The target is a plasmid stabilization protein from Coriobacteriales bacteria, and the sequence used here may be a single domain of it. The binding site spans a helical surface, the strands beside it and a few loop residues.

Target sequence: MERHEVVLAPSVIAAMASITSKDDARRVRRRLEALAFAPHMGMVYDPAYDSARPPHEVLVTFAGHFGIYYTFDEEADEVHVEYLEDSRRDPMGKFQR

The starting design is an 86-residue minibinder: LPRRVRRVLAGLTPEQRRRFLAVYLLHREFFGIDDEGDEEEDDEGEAITALQVIRNAARIAAAPSTPEEDEALRRILRRVLRRLAQ

In silico complex, binder last:
């Protein structure tokens, strides 16, 4: 099984630091590790609101109520994780980082 | 600190070093990566390897950040450094 490099954006690092629940952190960790082996597991993120739409198309997968938003760079063979957001958070605050 | 980490730190400005350490140490704690021994021999088969952590931390240290991200990273660094001082 081929492992891909997983690149985390600064906003993702900040979001990881904000996770207070150890169970949530473990769920996020395991999902990020799974992305290294299965970069196409996510679905194209298609939000109901334009204000919740990121500036470019991304894939999403969930670890509990945390959404992991990423792209797969096929040329570099890398997973680029661009946002980590609590799915219960107000959409107006997402993706403005 | 592993040899690769010390090598990366030597090439960074003081602000970049702070960002690098925060990211590196968070990744290490978050993913449970052991920083003992020589990294050259044990990076196969891991989902996220020590080398990937070092590369990602270096990319983030060099990138622009928001004040919110900087504050979060400073808090992480203080917490981790406090633990290491024990």
């Amino acid at each position: 099984m081929e492992r891909h490099e997983v690149v985390l954006a600064p906003s993702v690092i900040a979001a990881m630091a904000s996770i207070t629940s150890k169970d949530d952190a473990r769920r996020v960790r395991r999902r990020l590790e799974a992305l290294a082996f299965a970069p196409h597991m996510g679905m194209v993120y298609d939000p109901a609101y334009d204000s919740a739409r990121p500036p470019h198309e991304v894939l999403v997968t969930f670890a509990g109520h945390f959404g992991i938003y990423y792209t797969f760079d096929e040329e570099a063979d890398e997973v680029h994780v661009e946002y980590l957001e609590d799915s219960r958070r107000d959409p107006m605050g997402k993706f403005q980082r | 600190l592993p040899r690769r980490v010390r090598r990366v730190l030597a090439g960074l400005t003081p602000e970049q070093r702070r960002r690098f350490l925060a990211v590196y140490l968070l990744h290490r704690e978050f993913f449970g990566i052991d920083d003992e021994g020589d990294e050259e021999e044990d990076d196969e088969g891991e989902a996220i390897t020590a080398l990937q952590v070092i590369r990602n931390a270096a990319r983030i240290a060099a990138a622009p950040s928001t004040p919110e991200e900087d504050e979060a990273l400073r808090r992480i660094l203080r917490r981790v450094l406090r633990r290491l001082a024990q």

Binder helix 2 lies against target residues including Ile13, Met16 and Arg29, and the following loop reaches Arg3, Glu33 and Phe37. Helix 3 runs along the target strand carrying Val7 and Leu8, while helix 4 meets the target's Pro10, Ile13 and Ala17. Every structure and binding outcome here comes from prediction, and none is measured.

Problem: Binder Val80 sits in helix 4 and makes no lasting contact with the target. What does Val80 to Met do?

Solution: The modelled interface improves, and Met80 is carried forward. It makes no lasting contact either, but binder Phe31 and Arg79 gain hydrogen bonds to target Arg29 and Ala17, and binder Asp42 forms a salt bridge with target Arg3. Contacts with target Glu33 and Glu5 are lost elsewhere. The benefit is probably indirect.

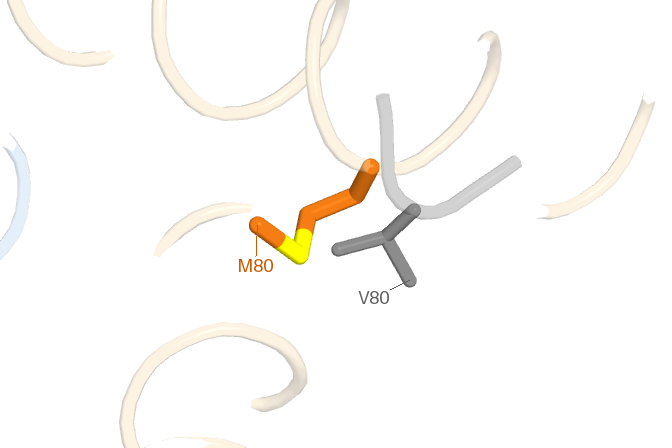
Val80 to Met, with the old side chain gray and the new one orange; target residues, blue in close-ups, are too distant to appear here. Throughout, dashed lines are the polar contacts of just the one model drawn; the description keeps to bonds found in a majority of the models.

Problem: Ile60, in binder helix 3, rests against target Pro10. How does the design respond to Ile60 to Val?

Solution: It becomes a far poorer predicted binder, so Ile60 stays. The variant cannot be placed reliably on the target. Valine is only one carbon smaller, and the contacts do not explain so large an effect.

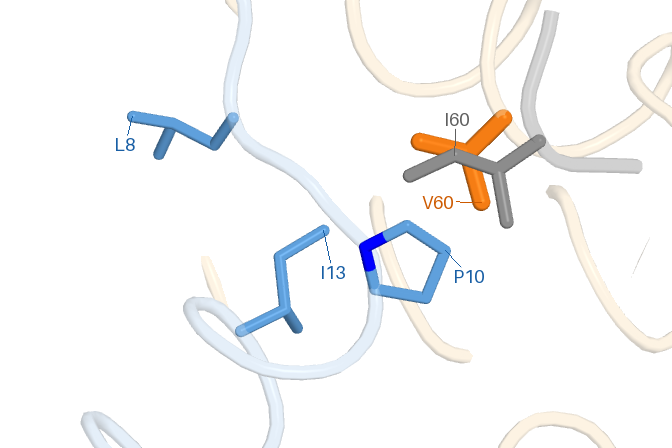
Ile60 to Val, with target Leu8, Pro10 and Ile13.

Problem: Phe31, in binder helix 2, touches target Leu8, Arg29, Leu32 and Glu33, and its backbone hydrogen-bonds to Arg29. What follows from Phe31 to Leu?

Solution: The modelled interface deteriorates sharply, and the mutation is dropped. No dependable binding arrangement emerges. Leucine is still hydrophobic, but it may be unable to fill the space a broad aromatic ring covers.

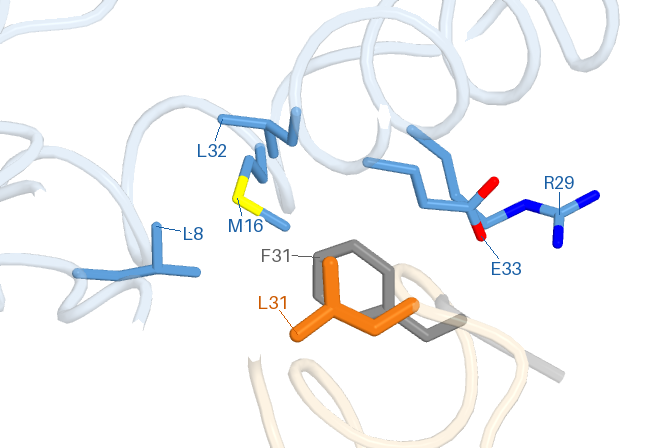
Phe31 to Leu among target Leu8, Met16, Arg29, Leu32 and Glu33.

Problem: Binder loop residue Ala47 lies against target Glu33 and Phe37. What happens with Ala47 to Arg?

Solution: The variant badly underperforms in silico, and Ala47 remains. Its position on the target becomes uncertain. Arginine could in principle pair with Glu33, but a long, charged side chain may not fit where a methyl group sits.

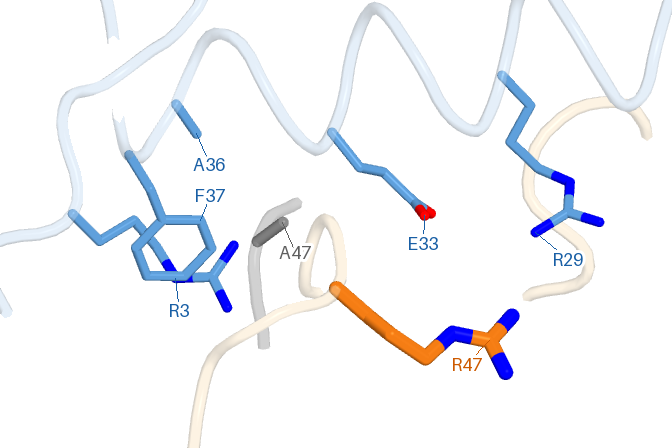
Ala47 to Arg, with target Arg3, Arg29, Glu33, Ala36 and Phe37.

Problem: Gln52, in binder helix 3, leans on target Glu5. How does Gln52 to Asn compare with the best design so far?

Solution: It is a much poorer predicted binder and is discarded. The prediction yields no trustworthy complex. Asparagine carries the same amide on a shorter stalk, which suggests that reach matters here.

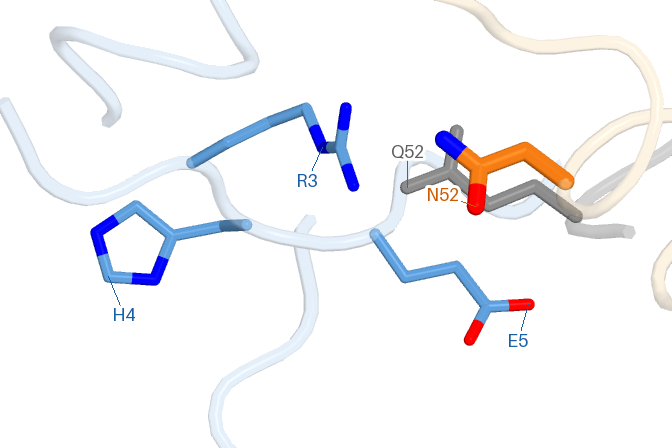
Gln52 to Asn beside target Arg3, His4 and Glu5.

Problem: Glu46, in the binder loop, hydrogen-bonds through its backbone to target Arg3. What is the effect of Glu46 to Phe?

Solution: The modelled interface deteriorates severely, so Glu46 is retained. The binder no longer docks convincingly. Phenylalanine could offer the same backbone bond, so the cause may be a changed loop shape or the loss of negative charge near the target's arginine.

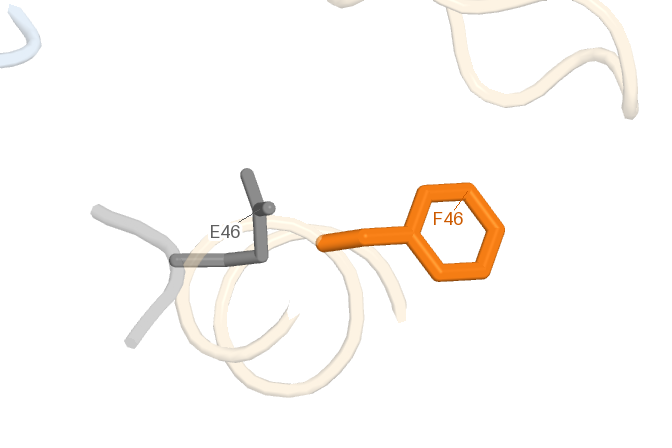
Glu46 to Phe, with the variant laid onto the earlier design's pose and no target residue near enough to draw.

Problem: Asn56, in binder helix 3, touches target Val7 and hydrogen-bonds to the backbone of Leu8. Where does Asn56 to Ile lead?

Solution: This step gives a far poorer predicted binder and is not kept. There is no reliable model of its complex. Isoleucine's side chain cannot form hydrogen bonds, so it plausibly removes an anchor on the target strand.

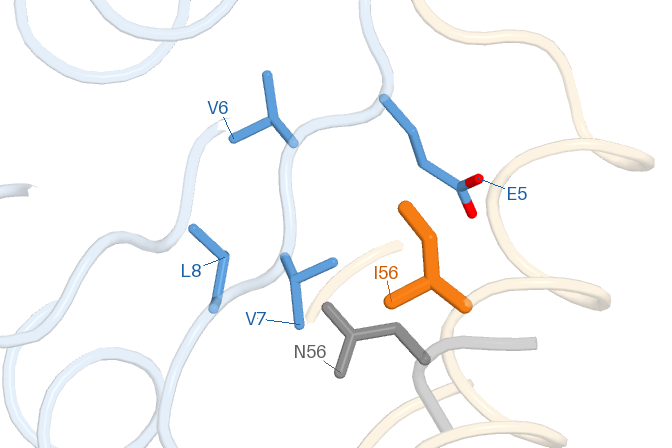
Asn56 to Ile alongside target Glu5, Val6, Val7 and Leu8.

Problem: Ala72, in binder helix 4, only grazes target Ala14. What comes of Ala72 to Arg?

Solution: The variant strongly outperforms the best design so far in silico, and Arg72 joins Met80. The arginine also just brushes Ala14. Elsewhere, binder Asn56 gains packing against target Leu8, while binder Asp42 and Ile76 lose contacts with target Arg3 and Ile13. These shifts do not readily explain the size of the gain.

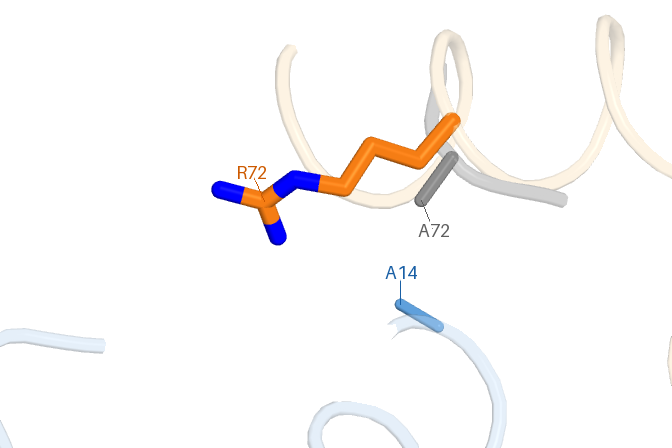
Ala72 to Arg near target Ala14.

Problem: His27, in binder helix 2, sits against target Leu8. How does His27 to Met fare?

Solution: It is a better predicted binder, and Met27 is carried forward. Methionine touches target Leu8 and Ile13, while binder Phe31 reaches target Met16 and the backbone of binder Asp43 bonds to target Arg3. Removing a polar ring from this hydrophobic patch may matter more than the added packing.

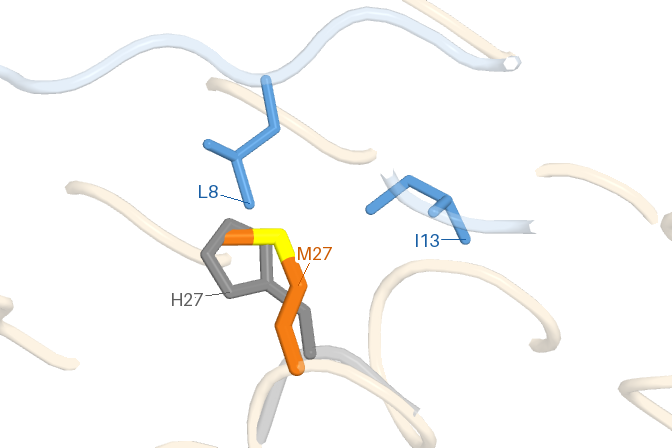
His27 to Met, with target Leu8 and Ile13.

Problem: Binder Asn56 now touches target Val7 and Leu8 and still hydrogen-bonds to the Leu8 backbone. What does Asn56 to Leu do?

Solution: The modelled interface deteriorates, so Asn56 stays. Leucine keeps contact with Leu8 but gives up Val7 and the hydrogen bond. Binder Phe31, Gln52 and Glu69 also lose contacts. Hydrophobic packing seems an inadequate substitute for a polar link to the strand.

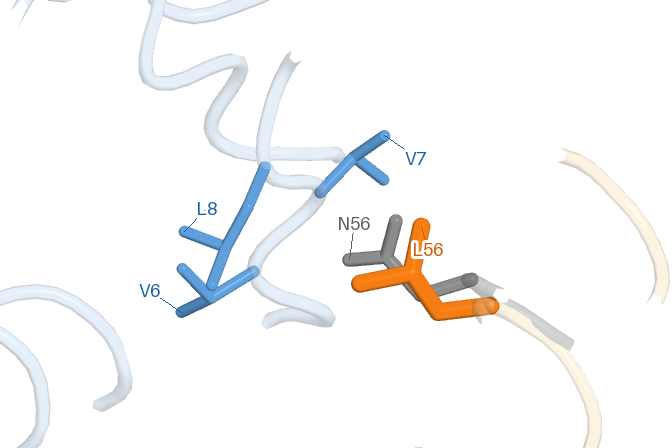
Asn56 to Leu beside target Val6, Val7 and Leu8.

Problem: Arg79, in binder helix 4, rests on target Ala17 and hydrogen-bonds to its backbone. What happens with Arg79 to Lys?

Solution: The two designs perform about equally in silico, and Arg79 is retained. Lysine preserves the hydrogen bond but not the packing, which suggests that this packing contributes little.

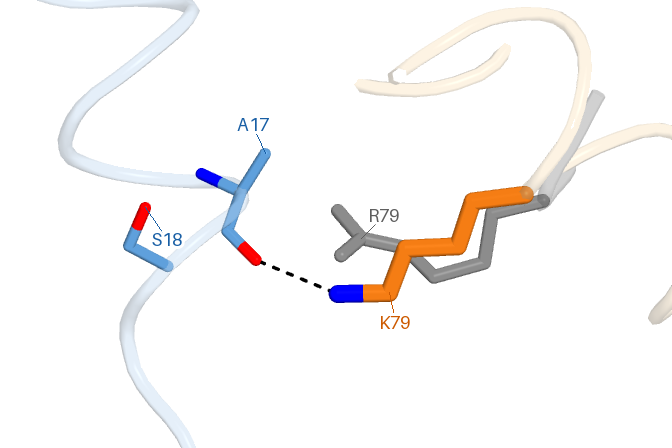
Arg79 to Lys, with target Ala17 and Ser18.

Problem: Leu73, in binder helix 4, makes only glancing contact with target Ile13. What is the result of Leu73 to Phe?

Solution: The modelled interface holds roughly level, and the mutation is not adopted. The larger ring lies against target Pro10 and Ile13, but binder Glu69 loses its own contact with Pro10. The gain and loss may cancel.

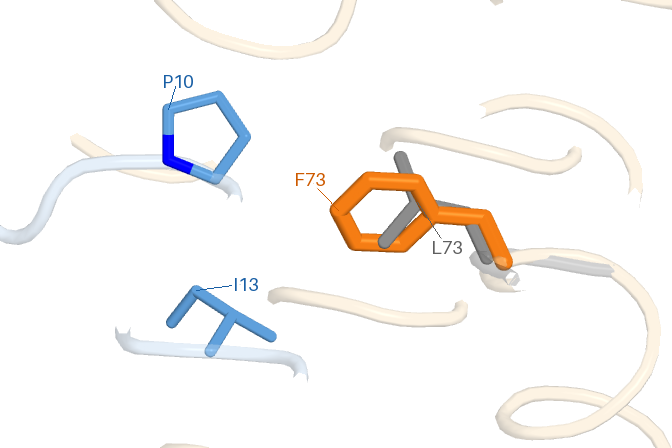
Leu73 to Phe next to target Pro10 and Ile13.

Problem: Binder Ile60 still touches target Pro10. With Arg72 and Met27 now in the binder, how does Ile60 to Val fare?

Solution: This time it is a comparable predicted binder, though Ile60 stays. Valine maintains the Pro10 contact, and binder Leu26 gains one with target Met16. The intervening mutations may have made the interface more tolerant, a reminder that a mutation's effect can depend on the rest of the sequence.

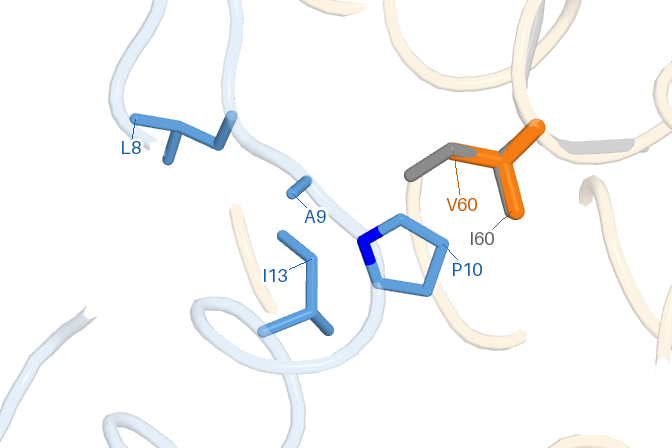
Ile60 to Val, with target Leu8, Ala9, Pro10 and Ile13.

Problem: Arg59, in binder helix 3, lies across target Val7 and forms a salt bridge with Glu78. What follows from Arg59 to Lys?

Solution: Performance in silico hardly changes, and Arg59 remains. Lysine only skims Val7 and lacks the salt bridge. Binder Gln52 gains a hydrogen bond to the backbone of target Val6, while binder Asp43 loses its bond to target Arg3. The salt bridge appears dispensable, or its loss is offset.

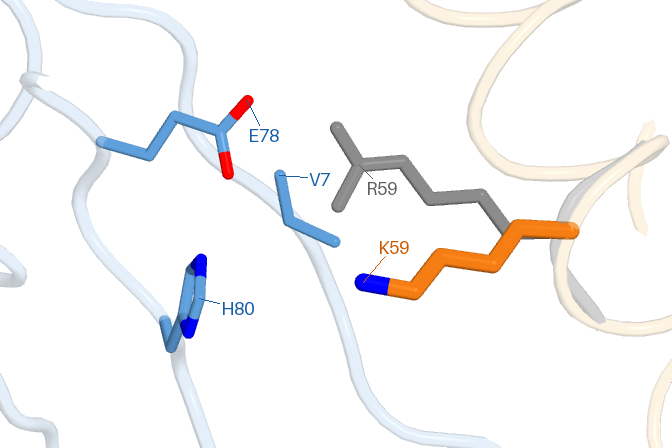
Arg59 to Lys near target Val7, Glu78 and His80.

Problem: Binder Arg79 contacts target Ala17 and bonds to its backbone. What does reversing the charge, with Arg79 to Glu, do?

Solution: The variant is about as good a predicted binder and does not replace the best design so far. Glutamate makes no persistent target contact, so even the hydrogen bond seems to count for little.

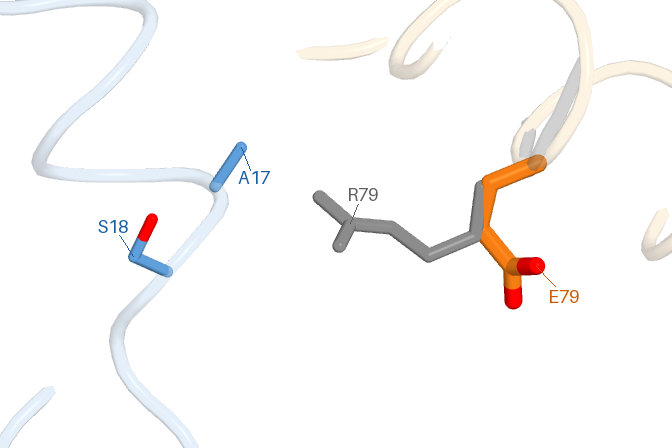
Arg79 to Glu, with target Ala17 and Ser18.

Problem: Binder Met27 lies against target Leu8 and Ile13. How does the design respond to Met27 to Ala?

Solution: It performs much the same in silico, and Met27 is kept. Alanine maintains neither contact. This supports the inference that the earlier gain comes mainly from removing histidine, with little owed to methionine's packing.

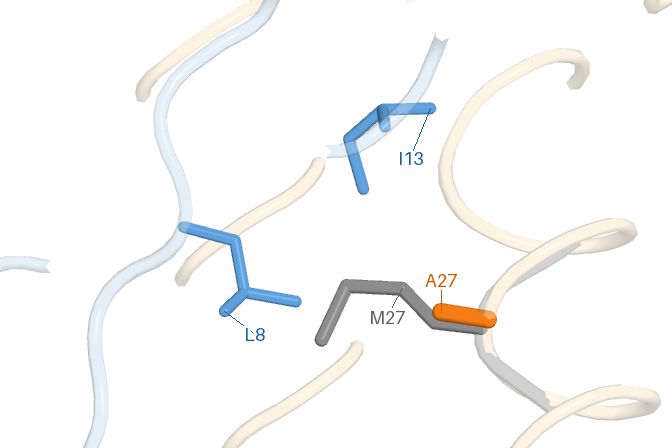
Met27 to Ala beside target Leu8 and Ile13.

Problem: The long side chain of binder Arg79 reaches target Ala17 and its backbone. What comes of Arg79 to Ala?

Solution: The modelled interface neither improves nor deteriorates appreciably, so Arg79 stays. Alanine has no stable contact with the target. With lysine, glutamate and alanine all tolerated, neither charge nor length appears important here.

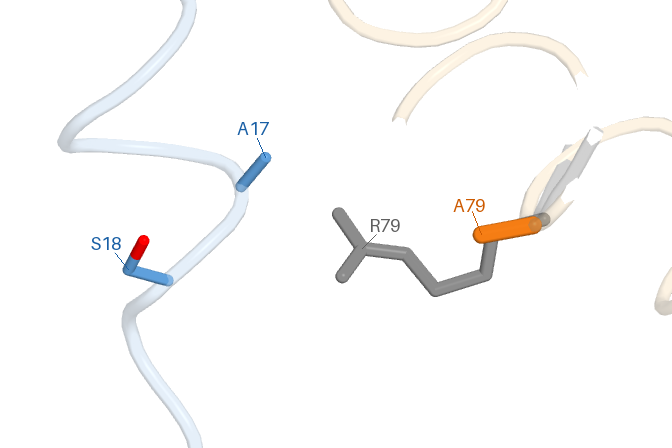
Arg79 to Ala, with target Ala17 and Ser18.

Problem: Binder Ile60 meets the ring of target Pro10. What is the effect of Ile60 to Trp?

Solution: The variant underperforms by a wide margin in silico and is dropped. Yet tryptophan touches target Leu8, Ala9 and Pro10 and hydrogen-bonds to the Leu8 backbone, while binder Ile76 gains contact with target Ala14. The bulky ring may strain the surrounding fit; additional contacts alone do not guarantee a better prediction.

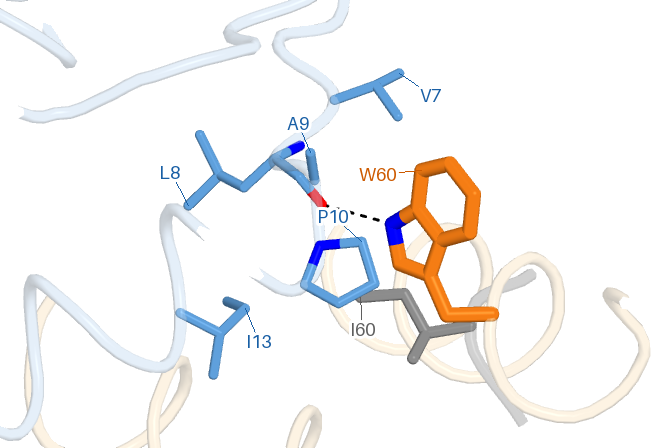
Ile60 to Trp among target Val7, Leu8, Ala9, Pro10 and Ile13.

Problem: Binder Asn56 sits against target Val7 and Leu8, bonded to the Leu8 backbone. Where does Asn56 to Ser lead?

Solution: This step yields a poorer predicted binder, and Asn56 is retained. Serine only brushes target Val6, although binder Arg59 gains a salt bridge with target Glu5. Serine is polar but probably too short to reach the Leu8 backbone, so all three replacements point to the value of that hydrogen bond.

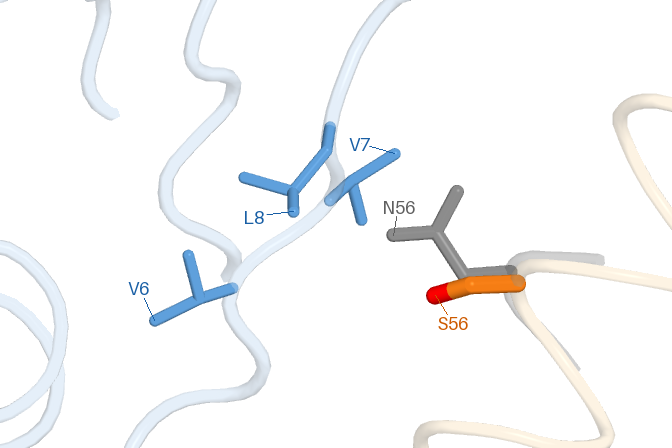
Asn56 to Ser alongside target Val6, Val7 and Leu8.

The best design overall combines Val80 to Met, Ala72 to Arg and His27 to Met. It is a far better predicted binder than the starting design, and its interface is modelled with confidence.

Final sequence: LPRRVRRVLAGLTPEQRRRFLAVYLLMREFFGIDDEGDEEEDDEGEAITALQVIRNAARIAAAPSTPEEDERLRRILRRMLRRLAQ

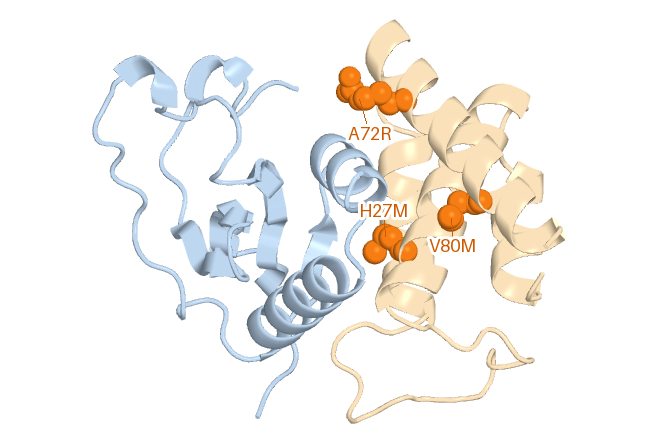
The final complex, with the target pale blue, the binder pale orange and the side chains that differ from the start shown as orange spheres.

So what does this target want from a binder? Along the target strand, the predictions favor asparagine at binder position 56, bonded to the backbone of target Leu8, and glutamine at position 52, long enough to reach target Glu5. Against the target helices, they favor an aromatic ring at binder position 31, a small side chain at 47 and a moderately sized hydrophobic one at 60, where isoleucine is safer than valine. In the binder loop, glutamate is preferred to phenylalanine at 46. The evidence for positions 31, 46, 47 and 52 is one substitution each, made on an early and possibly less tolerant design.

Near target Leu8 and Ile13, the predictions favor a nonpolar residue at binder position 27, with methionine and alanine serving similarly. They also favor binder Arg72 and Met80, apparently for indirect reasons, while positions 59, 73 and 79 accept the substitutions tried. Binder Val23, Leu26 and Phe30 supply further hydrophobic contact, though their importance is untested. The choices to avoid, by these predictions, are histidine at 27, a bulky side chain at 47 or 60, and any replacement of Asn56 that gives up its hydrogen bond to the target backbone.